Side-chain chemistry of a minibinder for an Acrocarpospora DUF3168 protein

The site on this DUF3168 domain-containing protein from Acrocarpospora mixes nonpolar side chains with charged groups and exposed backbone across a largely helical surface. A binder has to shield the nonpolar parts from water without leaving polar groups buried and unpaired. All structures and binding outcomes described here come from computation, and none has been measured.

Target sequence: MASDPELISLLLDHLEDVRGRLSAARRARLDGLIKDLQDAGGDTAAIGELAVELRIELQLAGLPEDHPVRRALPTGSRLNPAFPVVDWGDVIARLQPEDLRRVIHRRLLAAPAYRVDEVEGSDDPDLIRLERADGGVQVPAFQFRERRPRALVLRINRLLEADEDPWGVAGWWLGPNAWLGSVPAELLDQPREPDLMPAARALAEGP

Starting 70-residue binder: MKKAEYYVNFVVQEFIEMLEAMDPDAVEEFKRDYEEFMERVRPKDLDVDEFLSELLEFMKRSLEKVAERR

Co-folded model of the target and the binder:
């Protein structure tokens, strides 16, 4: 596992190859991170924060296992590409609260989603719409059945006030839920689907 | 209305997985500490940034405790 300076040096040595393997969107994010690293100068704290984002993007790049940049990354966390198990202590030590919010938003954006033009009813005020860093908008896919919004989802989104906090409500749907013992979105079209509304009401009507 | 606790579960779950890899015996202590933390900070009383600041500090302390046990 390479240090932050070693990883950055390896990336720069292989940059065009890495860029060539990325989608346009991932390439744009990588380029932005590199520019931000250059702009950080000798600010060790800023460089550390940017290195967290860089490791995440490189883990998601799908590089071959024998690629020099891939070999510089931890191999132990395919279940958690955003927070490699080996590096968690270093990640936490370098994070600020605002960085944690950005990391959470990135994870929510990684969930399956449609573009607004791929589905019907995308202008419904109760539909969760998430703005990507490039300014585009995506709609989490769990909200739809056959490209049409699910009525139950829209009702729950209204109760939880998704129009005021789409990121928070997306987090409720996509994260593990202790009250339900599962991820709420996974209960859609399942025998336990009726449990969703009571769980949402319990949260909305808490003290 | 701020719904901070809705989406932090990703971070907490990943932290639990890290603890399992580093020191499996620490996981049950962390879960108890997390319940106490959530009761203490009462996320409904905080905006998202305040809650994330508290959560980050809680996670840093938990990691320090694991390091001290080793």
């Amino acid at each position: 596992m390479a240090s932050d300076p070693e990883l950055i040096s390896l990336l720069l040595d292989h940059l065009e190859d890495v860029r060539g393997r990325l989608s346009a969107a991932r390439r744009a994010r990588l380029d932005g991170l590199i520019k931000d690293l250059q702009d950080a100068g000798g600010d060790t704290a800023a460089i550390g924060e940017l290195a967290v984002e860089l490791r995440i993007e490189l883990q998601l790049a799908g590089l071959p296992e024998d690629h020099p940049v891939r070999r510089a990354l931890p191999t132990g966390s395919r279940l958690n590409p955003a927070f490699p198990v080996v590096d968690w202590g270093d990640v936490i030590a370098r994070l600020q609260p605002e960085d944690l919010r950005r990391v959470i938003h990135r994870r929510l954006l990684a969930a399956p989603a449609y573009r607004v033009d791929e589905v019907e009813g995308s202008d419904d005020p109760d539909l969760i719409r998430l703005e990507r860093a490039d300014g585009g908008v995506q709609v989490p896919a769990f909200q739809f059945r056959e490209r049409r919004p699910r009525a139950l989802v829209l009702r729950i989104n209204r109760l939880l006030e998704a129009d005021e906090d789409p990121w928070g409500v997306a987090g409720w749907w996509l994260g593990p839920n202790a009250w339900l013992g599962s991820v709420p979105a996974e209960l859609l079209d399942q025998p336990r689907e009726p449990d969703l509304m009571p769980a949402a009401r319990a949260l909305a009507e808490g003290p | 209305m701020k719904k901070a606790e809705y989406y932090v579960n990703f971070v907490v779950q990943e932290f639990i997985e890290m603890l399992e890899a580093m020191d499996p015996d620490a996981v049950e202590e962390f879960k108890r500490d997390y319940e106490e933390f959530m009761e203490r900070v009462r996320p409904k009383d905080l905006d998202v940034d305040e809650f994330l600041s508290e959560l980050l500090e809680f996670m840093k302390r938990s990691l320090e405790k694991v390091a001290e046990r080793r």

In the starting model, Y6, Y7, F10 and V11 of the binder's first helix lie against a surface that includes target L100, I104, L108, W167 and W172. The third helix runs alongside target I92, P97 and R101. Each trial is compared with the current lead, initially this design.

Trial 1 puts M59Q in the third helix, and predicted affinity falls. The methionine rests against target I92. Glutamine has similar length but a polar tip, which may suit isoleucine poorly, although the variant's placement is too uncertain to confirm this.

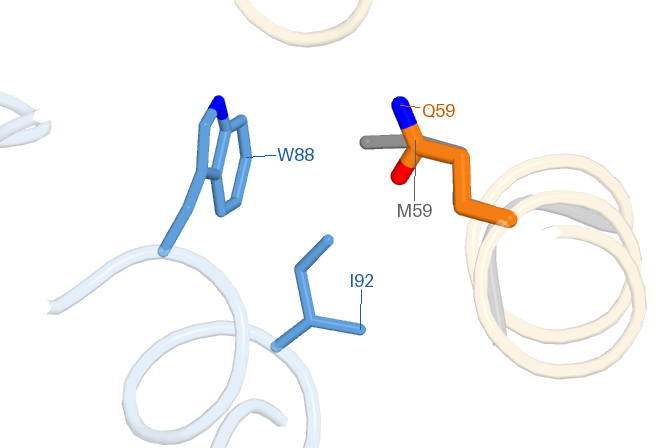
M59Q near target W88 and I92, with the variant laid onto the earlier pose, the old side chain gray, the new one orange and target residues blue. The close-ups each come from a single predicted structure, whose polar contacts are dashed; some don't hold up in repeat predictions, and the text doesn't count them.

Trial 2, F15V in the first helix, leaves the ranking about the same. Phenylalanine touches target I92, whereas valine finds no consistent partner, and binder Y7 gains a hydrogen bond to target H105. The ring may contribute little, or the changes may cancel. The current lead keeps F15.

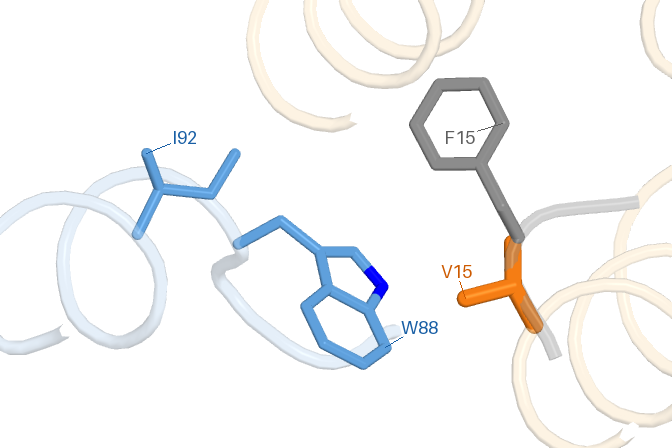
F15V beside target W88 and I92.

In trial 3, the third-helix mutation L52Y ranks lower. Leucine lies against target L100 and R101. A long, rigid phenol may be hard to accommodate there, but the variant cannot be placed reliably.

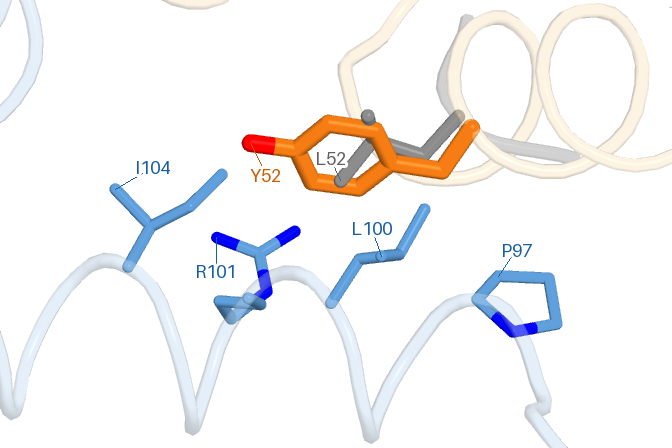
L52Y with target P97, L100, R101 and I104.

Trial 4 tries L52I, a predicted loss. Isoleucine preserves leucine's size and nonpolar character but branches closer to the backbone, so shape may matter beside target L100 and R101. The new contacts are again uncertain.

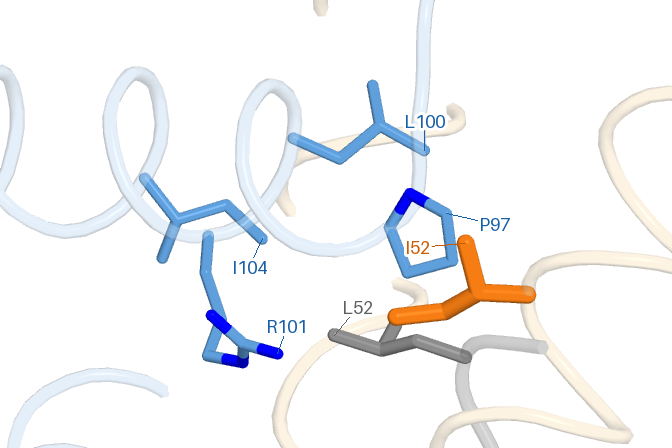
L52I near target P97, L100, R101 and I104.

With L52V in trial 5, the design is inferior by the score, and its binding geometry is also unresolved. Larger, equal-sized and smaller replacements all lose ground, suggesting that leucine's particular shape, and perhaps its greater preference for a helix, suits this position. L52 stays.

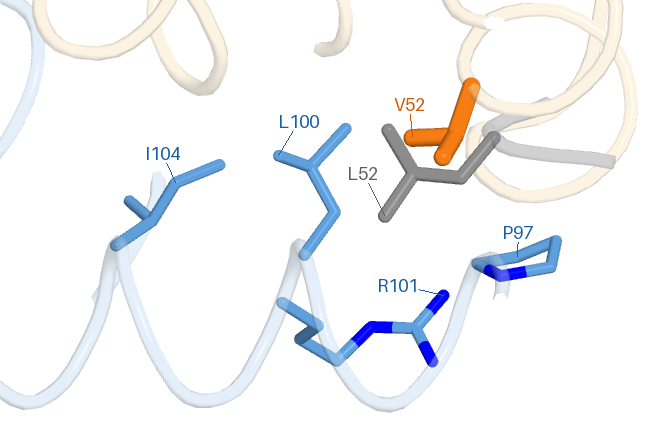
L52V alongside target P97, L100, R101 and I104.

Trial 6 introduces E5Q near the start of the first helix, with essentially no change in predicted affinity. Glutamate only grazes target L203, while neutral glutamine settles against it. Binder Y6 trades target W172 for contact with L160, including a hydrogen bond to its backbone. The rearrangement brings no evident advantage, and the mutation is not kept.

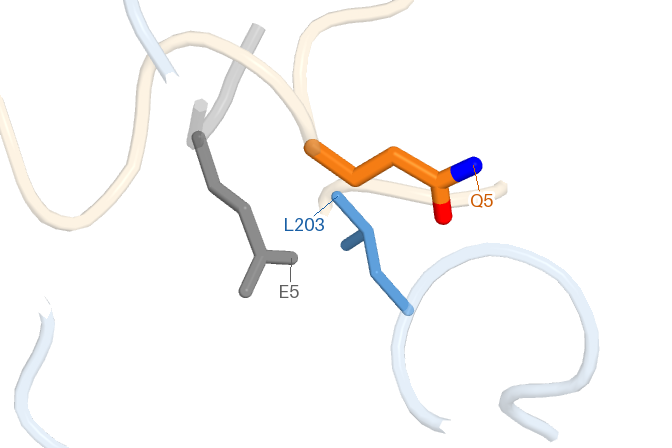
E5Q next to target L203.

Trial 7, V48E in the third helix, gives a predicted gain. Valine scarcely reaches target R101, but glutamate forms a salt bridge with it. Binder D49 already pairs with that arginine, and further negative charge beside it plausibly explains the gain. Elsewhere, binder Y7 leaves target G168 and hydrogen-bonds to H105, while binder K60 meets target A93. This variant becomes the current lead.

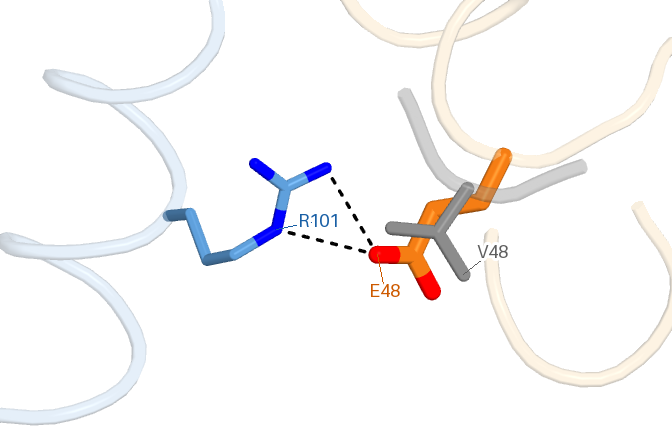
V48E with target R101.

Predicted affinity falls in trial 8 with L55W, also in the third helix. Leucine makes only glancing contact with target L100, and tryptophan packs against it more fully. Other contacts appear, including binder E14 with target W88, but binder V11 loses target I104 and binder K60 loses target A93. The bulky ring may improve its own contact at the expense of its neighbours, and L55 is retained.

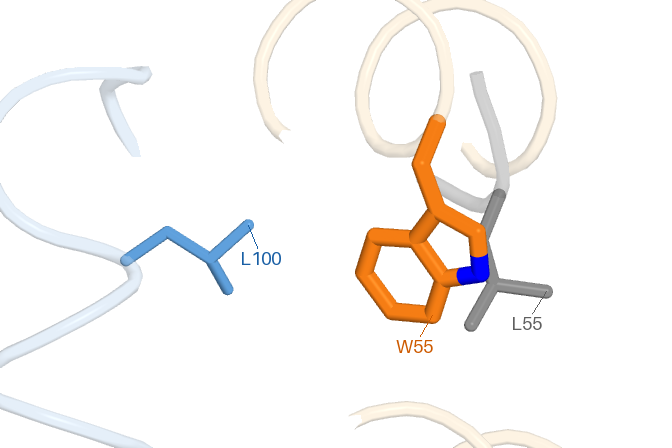
L55W beside target L100.

Trial 9 places E14W in the first helix and ranks higher. Glutamate's salt bridge to target R107 gives way to packing against I56, L95, V103 and R107 itself. An indole can cover aliphatic side chains while lying along an arginine, which probably repays the lost charge pair. Binder V8 and M18 also gain contacts with target I104 and I56, respectively. W14 joins E48 in the current lead.

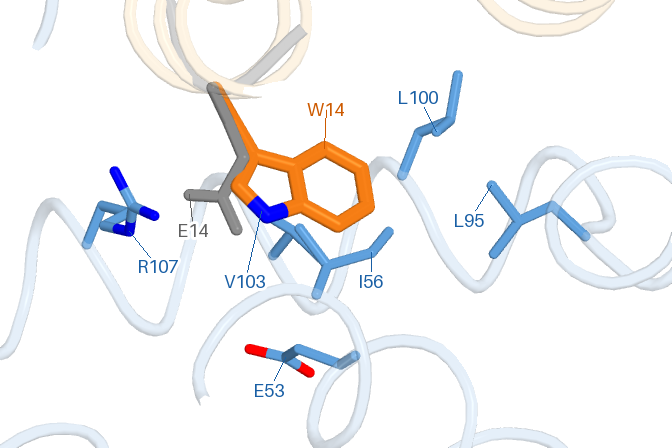
E14W among target I56, L95, V103 and R107, with the old binder laid onto the new pose.

Trial 10, F10W one turn earlier, produces a large predicted loss. Phenylalanine sits against target R107, L108, L174 and G175. Tryptophan keeps these partners, adds I104 and G171, and hydrogen-bonds to the G171 backbone, so its own contacts do not explain the result. The larger ring may displace the start of the binder: K3 loses its hydrogen bond to the target L160 backbone, Y6 leaves target W172, and Y7 stops packing against target H105. F10 stays.

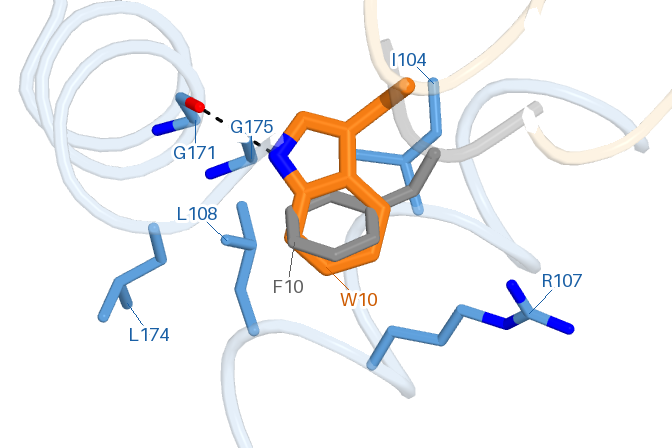
F10W amid target I104, R107, L108, G171, L174 and G175.

The first-helix mutation Y7I, in trial 11, is inferior by the score. Tyrosine spans target I104, H105, W167 and G168 and hydrogen-bonds to H105, while isoleucine reaches only I104. Losing both the ring's breadth and its polar hydroxyl is a likely cause, though neighbouring binder Y6 also changes partners. The current lead keeps Y7.

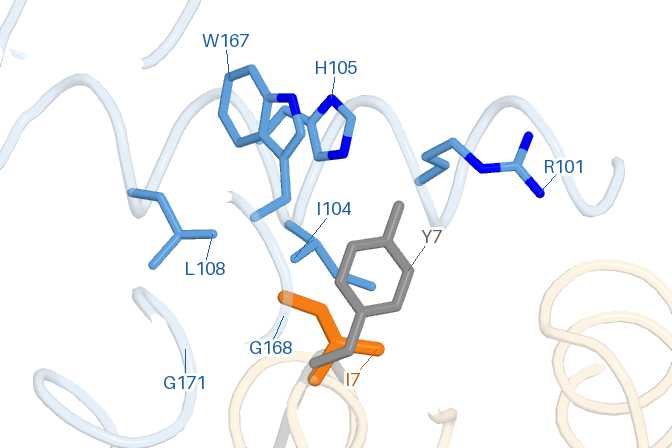
Y7I near target I104, H105, W167 and G168.

Trial 12 makes A21F toward the end of the first helix, and predicted affinity rises. Alanine just brushes target L60, whereas phenylalanine extends to Q59 and the loop residue G76. Glycine leaves its backbone accessible, which may give the flat ring a surface to rest on. Binder M18 also gains target L60 and W88, and binder P24 meets target R78, suggesting that this whole end seats more closely. F21 is carried forward.

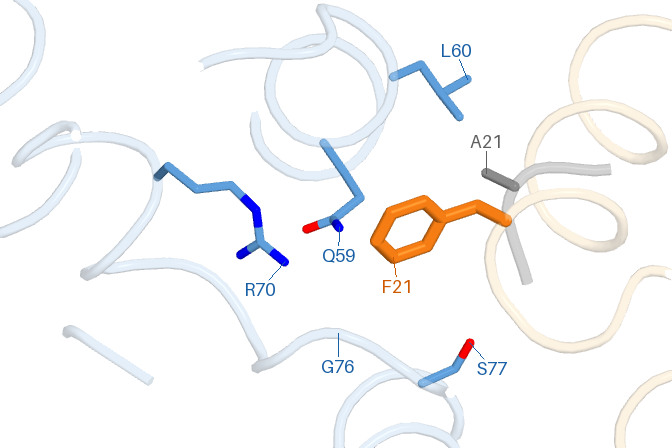
A21F with target Q59, L60 and G76.

In trial 13, V11T in the middle of the first helix ranks far lower. Valine nestles among target L100, V103 and I104, and threonine retains L100 and I104 but loses V103. The side chains are nearly the same shape, so the likely cost is placing a hydroxyl in nonpolar surroundings. The salt bridge from binder K3 to target D165 also disappears, and the mutation is dropped.

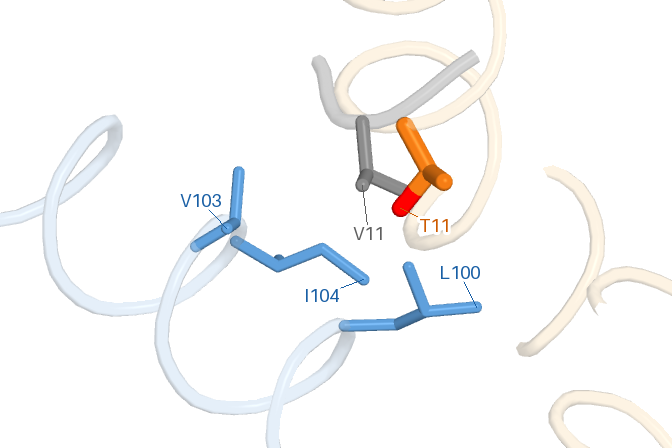
V11T against target L100, V103 and I104.

Predicted affinity falls sharply in trial 14 with M22I, at the end of the first helix. Both side chains touch target V85 and W88, but the hydrogen bond from this residue's backbone to target S77 is lost. Branching near the backbone may prevent a fit that flexible methionine allows. Distant binder K3 also loses target L160, D165 and G168, hinting at a wider shift. M22 is retained.

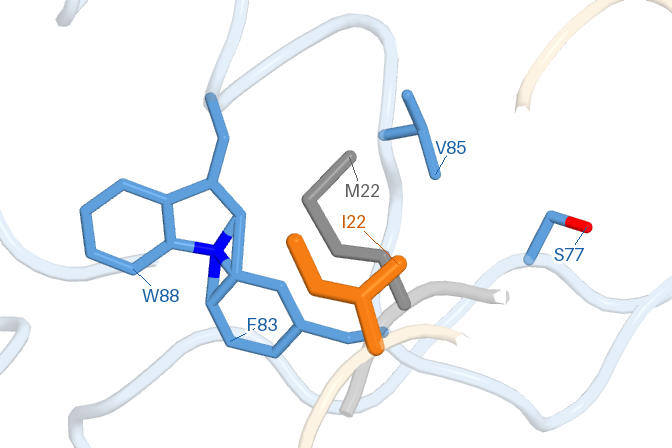
M22I near target S77, V85 and W88.

Trial 15, P24Q in the second helix, is a large predicted loss. Proline rests on target R78, while glutamine holds no lasting contact. That difference alone seems small for such an outcome. Proline's rigidity may set the junction between the helices, an inference consistent with binder V11 losing target V103 and binder K3 losing its salt bridge to target D165. The mutation is not kept.

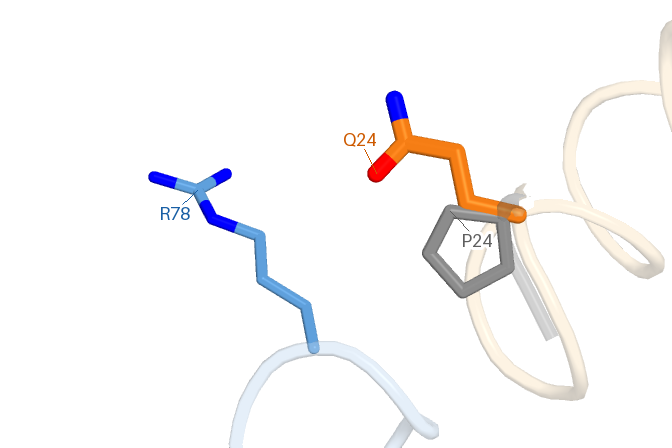
P24Q beside target R78.

The best design overall is the one from trial 12, carrying E14W, A21F and V48E. It ranks far higher than the start, and its interface is predicted with confidence.

Final sequence: MKKAEYYVNFVVQWFIEMLEFMDPDAVEEFKRDYEEFMERVRPKDLDEDEFLSELLEFMKRSLEKVAERR

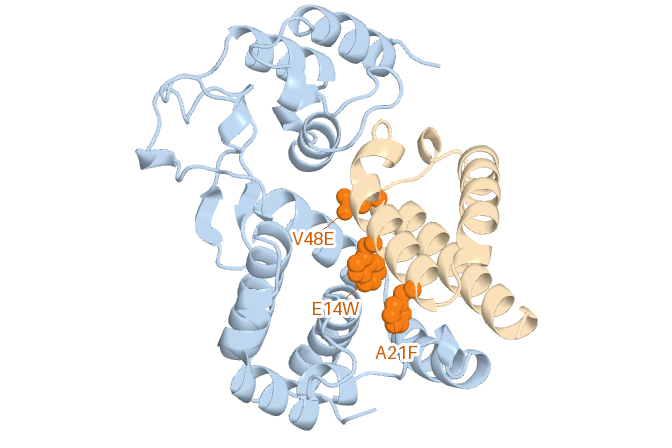
The whole final complex, with the target pale blue, the binder pale orange and the side chains from E14W, A21F and V48E as orange spheres.

The predictions favor a first helix with a closely fitted, largely nonpolar face. On the binder, that means tyrosine at 7 for packing and a hydrogen bond to target H105, phenylalanine at 10 beside target L108 and L174, and valine at 11 against target L100, V103 and I104. Larger aromatics suit position 14, where tryptophan spans target I56 to R107, and position 21, where phenylalanine reaches target Q59 and G76. Flexible M22 and rigid P24 are preferred where the first helix gives way to the second. On the third helix, the models favor glutamate at 48 facing target R101, with leucine at 52 and methionine at 59.

They disfavor polar replacements at binder positions 11, 24 and 59, the beta-branched replacements tried at 7, 22 and 52, and tryptophan at 10 or 55. Added bulk appears to help where it reaches new target surface while leaving the neighbouring contacts largely intact.